Biochemist: The target is a PAC domain-containing protein from Actinomycetaceae: MEAAESEAIPREVISGEAISREDSEYVASFKPLVEFLGVALGESTEVVLHDVSDLDHSVIAIANSHVTQRTVGSPATDLMLRVLRAGEGTTADYLTGYEAITPGRARTLRSSTFFIRRRGRIIGMLCLNSDQTVLRQLDETVKKIAALYFPNPERRKEAPAEKPEILASSVADMKTAAMESVLSRYHVSVDHLTQAERLEVVRSLDEDGFFQLRGAVTDLALAMNLSEPTVYRYLRQARA

The starting nanobody, numbered sequentially along its chain, is: EVQLVESGGGLVQAGGSLRLSCVASGITISGDLMAWYRQPPGNERDWVATITSGGTQYADSVKGRFTVSRDNAKNTLYLQMNSLEPEDTATYYCWDLQNDIWGQGTLVTVSS

This is the structural model for those sequences.
């Protein structure tokens, strides 16, 4: 007669709701971390905890909210929506050091996001938004002071920035550093350099005076996995 | 027109290497949050690598074999893929997350 008492709720409905509630409880367990990081990282870093179950009201905890003027109940960001849309597969565990802006305030922030996952799915996000205005002002002040004390600072800065001087204690260390400096520009292993790239490596080193050093051809041949005759051929091409 | 164009895909034997390029036009990608994704045949898109001004990150399956980099002067994002395995077979896409722009993809096929 009162079978309704024993059959009131289908198990699949309860399991579905229980799973969603478990996800939200897991995300909410990060709320004390929001408070801790808000104090530990200082007033210029906002800490935001998002639950992705309600993207219109995803913010469930926030510290130092004056940075963006957001509140609990604020919506997901456009970046969150893009990540969730693309992330049906795996995504990175976190993203750091990217630019974010506050609409209407024209303020640029340095931002980072940690992804909270359960069973392979992103269910929350912990975001840091750092206002670097004071650091930028300090950096600009230091540059102004440097310009005052070093005539023609642009000329000096450009020379060191374009080609940092190598201060080595030995000729062997100098050769190694010079080769690494040029080769690092290509972000590939030496075996995957094209013929044109190899010629540019040799040309750059020749312009730097590398081949005036004793044993330079031999060292470069070893570093590039080439024969010495091959290095000489590139050197002749570079000087033509 | 704002677009990202991938190139450098092709057929390669297992253990081989390829370098993918993603050339941006109509926008400047310097400093942008950029990523490489791949879509294996018949499967969903998987994250491969991310680059920000703060550094690079890689999926566990490619860590140590793939390197993402950027040449600001050429407005180009690169993916150097070494020690390729048949499981790396996929269409590779670059994504500018800052501007929400995807490239059209370049197919990489790794034969056993």
């Amino acid at each position: 007669m009162e079978a309704a008492e024993s059959e009131a709720i289908p198990r699949e409905v309860i399991s579905g709701e229980a799973i969603s509630r478990e996800d939200s409880e897991y995300v909410a367990s990060f709320k004390p971390l929001v408070e801790f990081l808000g104090v530990a990282l200082g007033e210029s870093t906002e800490v935001v905890l998002h639950d992705v179950s309600d993207l219109d009201h995803s913010v469930i905890a926030i510290a130092n909210s004056h940075v963006t003027q957001r509140t609990v109940g604020s919506p997901a960001t456009d970046l969150m929506l893009r990540v969730l849309r693309a992330g049906e597969g795996t995504t990175a565990d976190y993203l750091t050091g990217y630019e974010a802006i506050t609409p209407g305030r024209a303020r640029t922030l340095r931002s980072s996001t940690f992804f909270i996952r359960r069973r392979g799915r992103i269910i929350g996000m912990l975001c840091l938004n750092s206002d670097q205005t004071v650091l930028r002002q300090l950096d600009e002040t230091v540059k102004k002071i440097a310009a005052l004390y070093f005539p023609n600072p642009e000329r000096r800065k450009e020379a060191p920035a374009e080609k940092p001087e190598i201060l080595a204690s030995s000729v062997a260390d100098m050769k190694t550093a010079a080769m690494e400096s040029v080769l690092s520009r290509y972000h590939v292993s030496v075996d995957h350099l094209t013929q044109a790239e190899r010629l540019e490596v040799v040309r750059s080193l020749d312009e730097d005076g590398f081949f005036q050093l004793r044993g330079a051809v031999t060292d470069l041949a070893l570093a590039m996995n080439l024969s010495e005759p091959t290095v000489y051929r590139y050197l002749r091409q570079a000087r033509a | 027109e704002v677009q990202l164009v991938e190139s450098g895909g092709g057929l390669v034997q297992a253990g081989g290497s390829l370098r993918l390029s993603c050339v941006a036009s109509g926008i400047t990608i310097s400093g942008d949050l950029m990523a490489w994704y791949r879509q294996p045949p018949g499967n969903e898109r998987d994250w491969v690598a991310t680059i920000t001004s703060g550094g690079t990150q890689y999926a566990d399956s490619v860590k140590g074999r793939f390197t993402v980099s950027r040449d600001n002067a050429k407005n180009t994002l690169y993916l150097q893929m070494n020690s390729l395995e048949p499981e790396d077979t996929a269409t590779y896409y670059c994504w500018d997350l800052q501007n929400d722009i995807w490239g059209q993809g370049t197919l990489v096929t790794v034969s056993s």

Structural biologist: All structures here are predicted, and every verdict on binding is computed from their interfaces, not measured.

Biochemist: What does tryptophan in place of Ser53 do, in the nanobody's CDR2?

Structural biologist: It is predicted to be harmful. Neither version docks reliably, so contacts cannot tell us why.

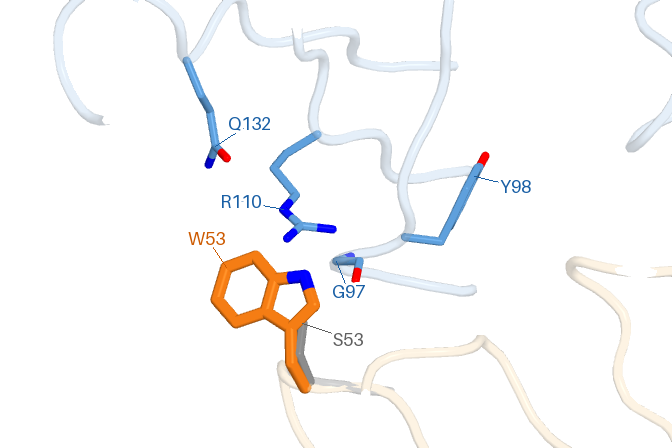
Tryptophan (orange) in place of Ser53 (gray, overlaid on the new pose), with target Gly97, Tyr98 and Arg110 in blue. In every panel, a dashed line is a polar contact in that particular model; the text follows the consensus of the predictions, so the two can differ.

Biochemist: And in CDR3, leucine in place of Trp95 with tryptophan in place of Leu97?

Structural biologist: The pair comes out behind in the prediction, again without a trustworthy placement. The starting design remains the running best.

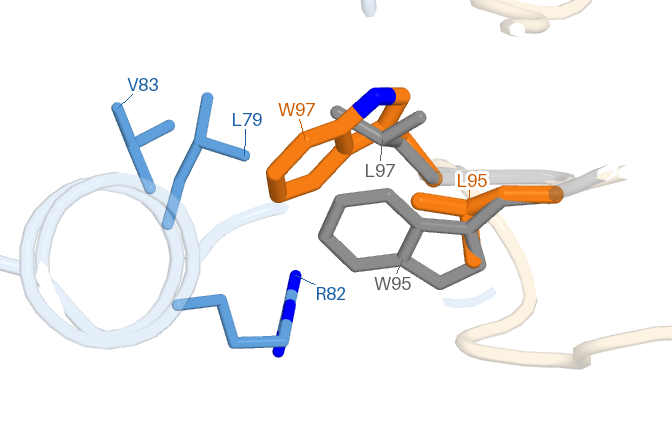
Leucine in place of Trp95 and tryptophan in place of Leu97, overlaid near target Leu79, Arg82 and Val83.

Biochemist: What about valine in place of Leu97?

Structural biologist: Predicted affinity rises, making this the running best. The nanobody now takes a defined position, with its Val97 against target Leu79 and its backbone hydrogen bonded to target Arg82. The shorter side chain may fit more easily against this helix.

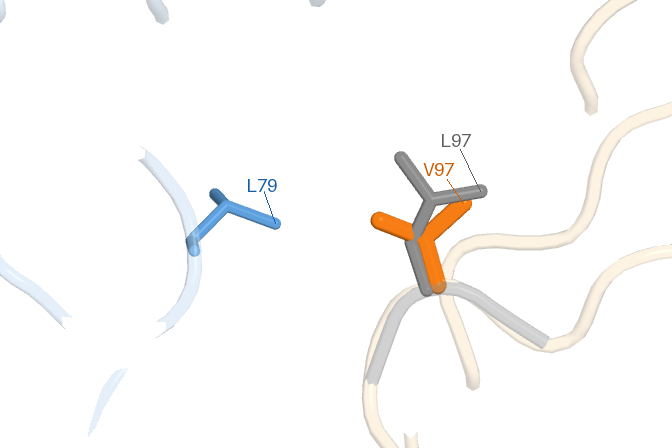
Valine in place of Leu97, overlaid near target Leu79.

Biochemist: Next, methionine in place of Ser53, with asparagine in place of Gln98 in CDR3?

Structural biologist: This step is predicted to be beneficial, and both mutations carry forward. Serine bonded to the backbone of target Gly97; methionine pairs with it backbone to backbone and rests against target Gly97, Tyr98 and Arg110. Asparagine keeps glutamine's hydrogen bonds to target Arg82 and Glu99. The nanobody also shifts, rearranging its framework contacts with the target's Glu88 to Thr90 loop and gaining a backbone bond from its Gly31 to target Glu99. Neither mutation can take sole credit.

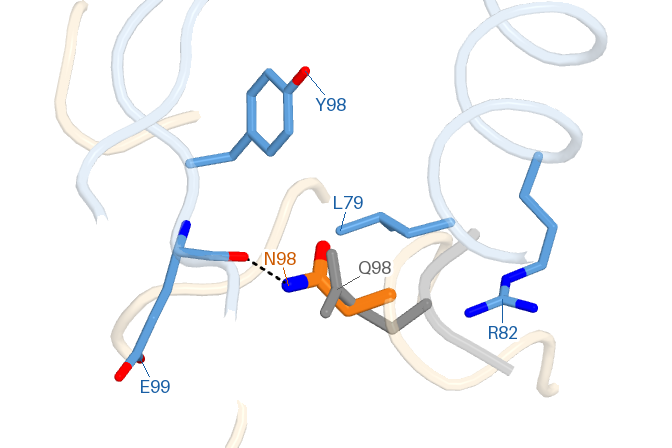
Asparagine in place of Gln98, with target Leu79, Arg82, Tyr98 and Glu99.

Biochemist: How does isoleucine in place of Leu33 fare, in CDR1?

Structural biologist: It is predicted to be deleterious. Both side chains lie against target Leu95 and Tyr98, and the backbone of nanobody Gly54 even gains a bond to target Thr96, so the contacts leave this unexplained.

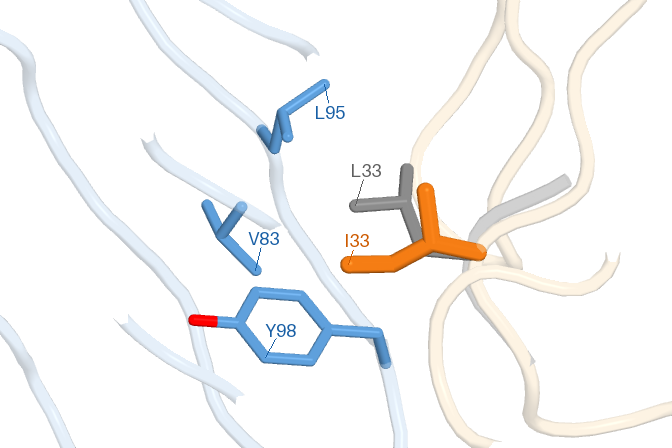
Isoleucine in place of Leu33, with target Val83, Leu95 and Tyr98.

Biochemist: In CDR2, aspartate in place of Gly54 and methionine in place of Gln57?

Structural biologist: Predicted affinity falls. Aspartate bonds to target Thr96 and Gly97 and forms a salt bridge with target Arg110, while methionine keeps glutamine's contact with target Ala92 and adds Leu95. However, glycine's backbone pairing with target Thr96 disappears, and nanobody Met53 leaves target Arg110. Those losses may outweigh the gains.

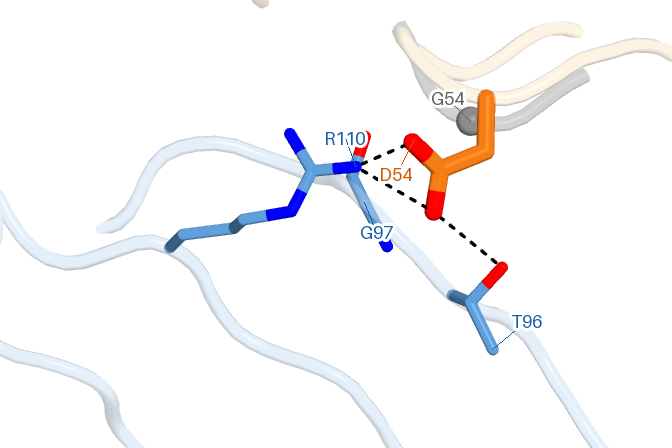
Aspartate in place of Gly54, overlaid near target Thr96, Gly97 and Arg110.

Biochemist: What about isoleucine in place of Leu33 together with aspartate in place of Met53?

Structural biologist: That comes out ahead in the prediction and becomes the running best. Isoleucine still touches target Leu95 and Tyr98. Aspartate keeps the backbone bond to target Gly97 and trades methionine's packing for a salt bridge with target Arg110. Since isoleucine alone was unfavorable, aspartate probably drives the gain, though the two may cooperate.

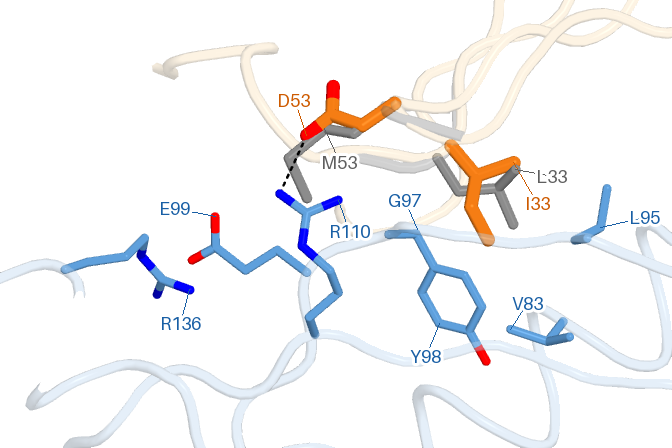
Isoleucine in place of Leu33 and aspartate in place of Met53, with target Leu95, Gly97, Tyr98 and Arg110.

Biochemist: And glutamate in place of Asp100, in CDR3?

Structural biologist: It is predicted to be very harmful. Aspartate lies against target Arg82 and forms a salt bridge with target Arg85. Glutamate keeps both contacts and adds a bridge to that same Arg82, so the contacts do not explain the drop. Perhaps the longer side chain costs more to hold in position.

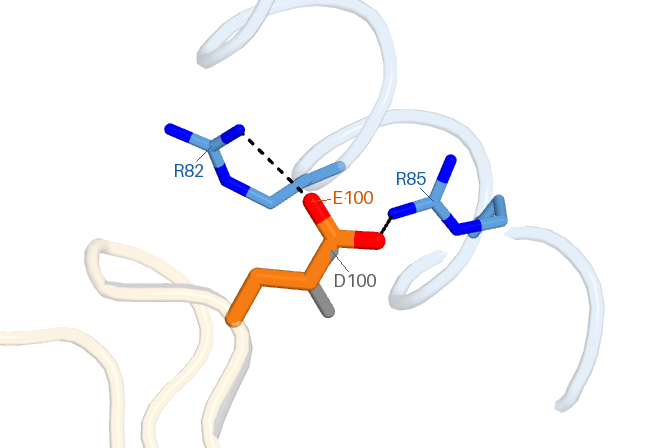
Glutamate in place of Asp100, overlaid near target Arg82 and Arg85.

Biochemist: What happens with lysine in place of Gln57?

Structural biologist: This mutation is predicted to be helpful and joins the running best. Glutamine touched target Ala92 and bonded to the backbone of target Tyr94. Lysine keeps the alanine contact, lies against the tyrosine and hydrogen bonds to it. Its long hydrocarbon stem and polar tip plausibly suit that aromatic neighbor.

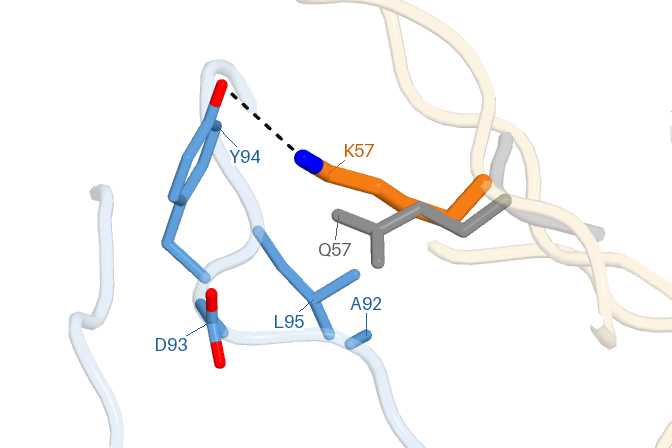
Lysine in place of Gln57, with target Ala92, Asp93, Tyr94 and Leu95.

Biochemist: Now glutamate in place of Asp32 in CDR1, with valine in place of Asn98?

Structural biologist: Predicted affinity falls sharply, and the docking becomes uncertain. Aspartate had no consistent partner, but asparagine touched target Leu79 and bonded to target Arg82 and Glu99. Valine's side chain cannot replace the bond to that glutamate's backbone, although either mutation could be responsible.

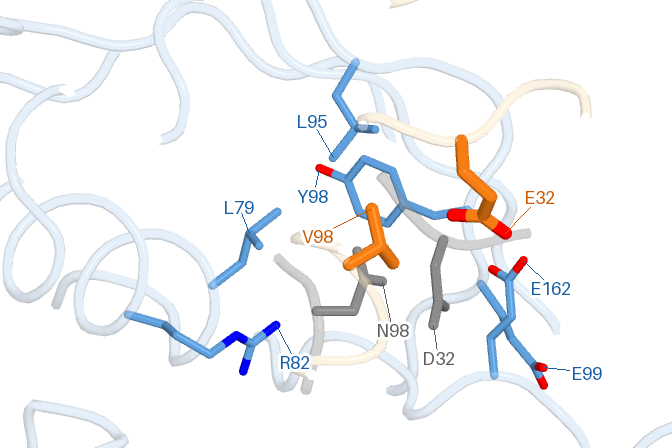
Glutamate in place of Asp32 and valine in place of Asn98, with target Leu79, Arg82 and Glu99.

Biochemist: Tryptophan in place of Gly54?

Structural biologist: It comes out far behind in the prediction. Glycine paired with the backbone of target Thr96, whereas this variant finds no dependable placement. A bulky ring may prevent such a close approach.

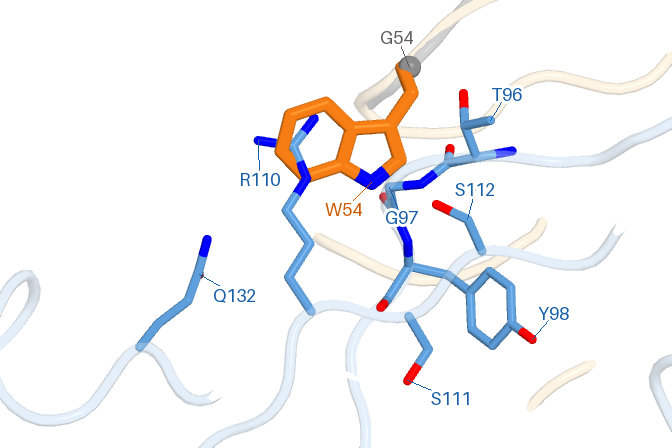
Tryptophan in place of Gly54, laid onto the earlier pose near target Thr96, Gly97 and Arg110.

Biochemist: Also in CDR2, how about glutamate in place of Thr52?

Structural biologist: It is predicted to be strongly deleterious. Threonine bonded to the backbone of target Thr96; with glutamate, no convincing complex emerges. A longer, charged side chain probably cannot stand in for that short hydroxyl donor.

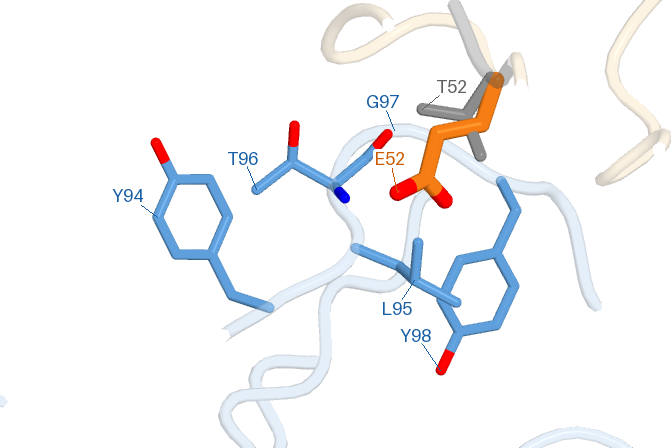
Glutamate in place of Thr52, laid onto the earlier pose near target Leu95, Thr96 and Gly97.

Biochemist: And asparagine in place of Asp53, plus glutamate in place of Asp100?

Structural biologist: Predicted affinity falls steeply. The aspartates held target Gly97 by a backbone bond and target Arg85 by a salt bridge, respectively, and the variant has no reliable orientation. Glutamate was already costly alone, so asparagine's share is unknown.

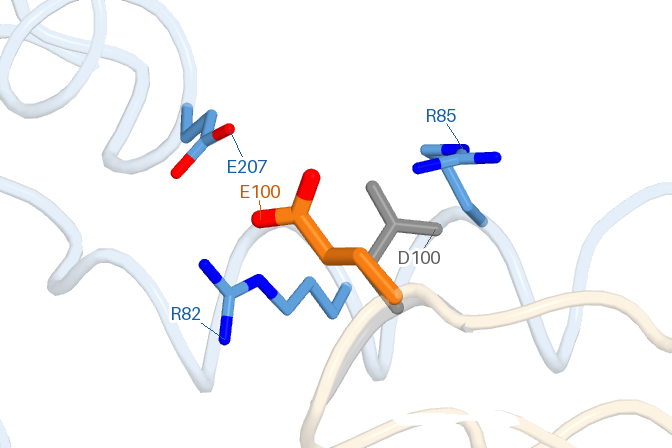
Glutamate in place of Asp100, laid onto the earlier pose near target Arg82 and Arg85.

Biochemist: What does proline in place of Asp100 do?

Structural biologist: It is predicted to be severely harmful, leaving the binding mode unresolved. Proline removes the charge that paired with target Arg85 and restricts the loop's backbone; either could matter.

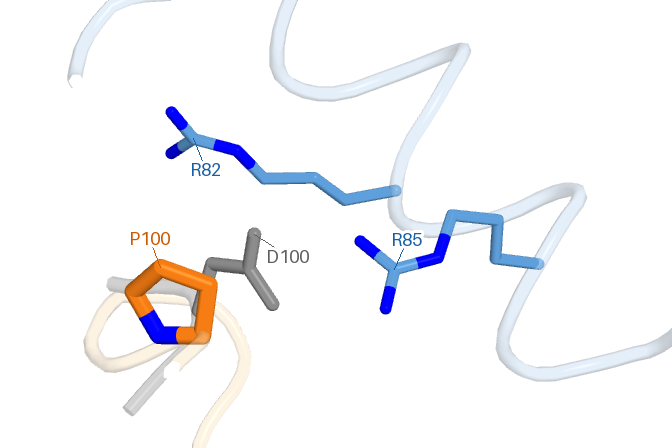
Proline in place of Asp100, laid onto the earlier pose near target Arg82 and Arg85.

Biochemist: What of glutamine in place of Gly55 in CDR2, with leucine in place of Asn99 in CDR3?

Structural biologist: This step comes out far behind in the prediction. Glycine had no regular partner, and asparagine only grazed target Arg82. Glutamine now meets target Thr91 and leucine meets target Glu162, but the nanobody moves: its Gly54 loses target Thr96, and its Lys57 loses target Tyr94. The new contacts seem a poor exchange for that hold on the strand.

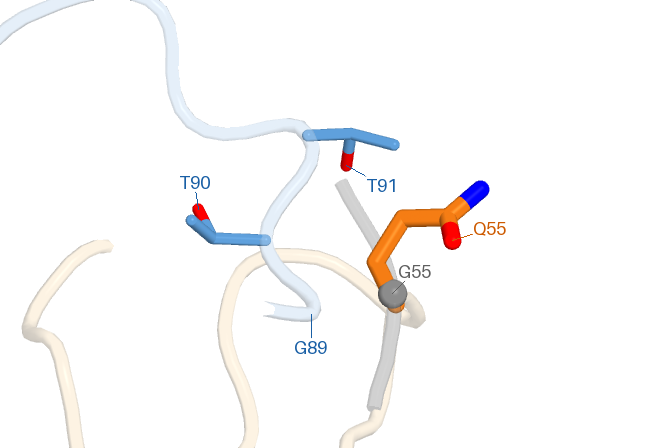
Glutamine in place of Gly55, overlaid near target Gly89, Thr90 and Thr91.

Biochemist: How about glutamate in place of Gly54?

Structural biologist: It is predicted to be highly deleterious. Glycine's backbone bond to target Thr96 gives way to an uncertain placement. Taken with aspartate and tryptophan, this suggests the position needs glycine's small size or backbone freedom.

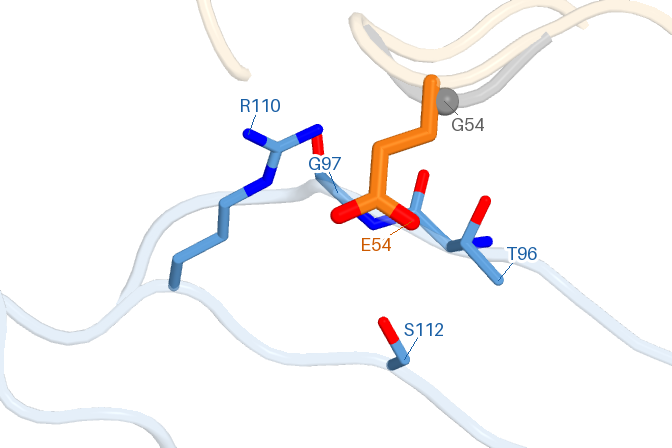
Glutamate in place of Gly54, laid onto the earlier pose near target Thr96, Gly97 and Arg110.

Biochemist: And methionine in place of Lys57, with glutamine in place of Asn98?

Structural biologist: Predicted affinity falls a long way. Methionine still touches target Ala92 and Tyr94 but loses the hydrogen bond to the tyrosine. Glutamine retains target Leu79 and Arg82 but loses the bond to target Glu99's backbone. Either loss may contribute, despite added contacts from nanobody Asp53 and Val97.

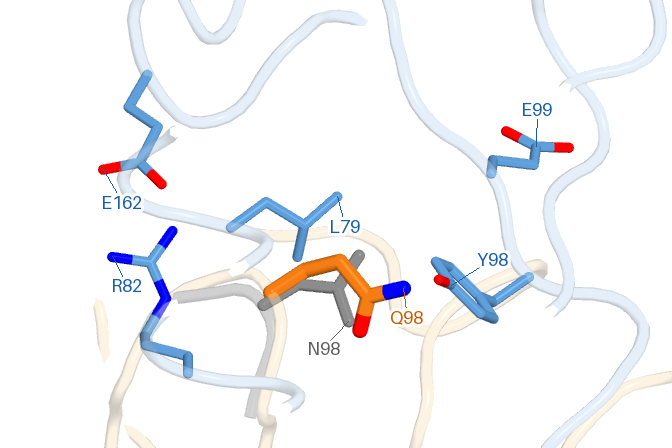
Glutamine in place of Asn98, with target Leu79, Arg82 and Glu99.

Biochemist: Which design is best overall?

Structural biologist: The one carrying Ile33, Asp53, Lys57, Val97 and Asn98, which has a confidently modelled interface and comes out far ahead of the start in the prediction: EVQLVESGGGLVQAGGSLRLSCVASGITISGDIMAWYRQPPGNERDWVATITDGGTKYADSVKGRFTVSRDNAKNTLYLQMNSLEPEDTATYYCWDVNNDIWGQGTLVTVSS

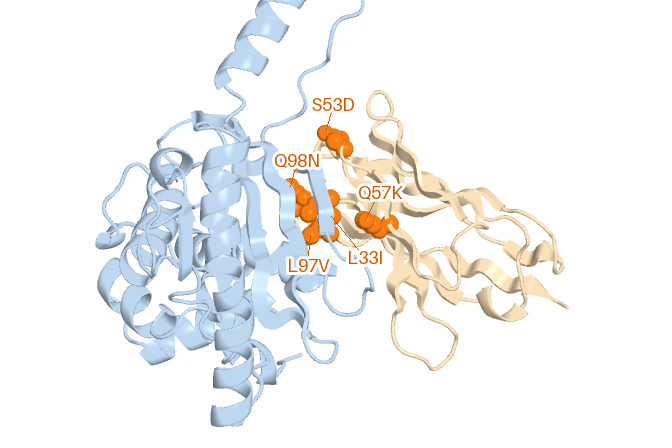
The final complex, with the target pale blue, the nanobody pale orange and side chains that differ from the start as orange spheres.

Biochemist: So what does this target want from a binder?

Structural biologist: The predictions favor close backbone pairing along the target's Tyr94 to Glu99 strand, through nanobody Gly31, Asp53 and Gly54, supported by a short hydroxyl side chain at 52. Aspartate does well at 53, although its salt bridge to target Arg110 does not persist in the final model. Nanobody Ile33 and Thr50 cover target Leu95, Trp47 rests on target Thr90, and position 57 favors lysine, which can both pack against and bond to target Tyr94.

Against the target's helix, they favor nanobody Trp95, a compact hydrophobic residue at 97, asparagine at 98 to reach the strand as well, and aspartate at 100 facing target Arg85. They disfavor adding a side chain at 54, putting glutamate at 52 or 100 or proline at 100, and gaining peripheral contacts at the expense of hydrogen bonds to the strand.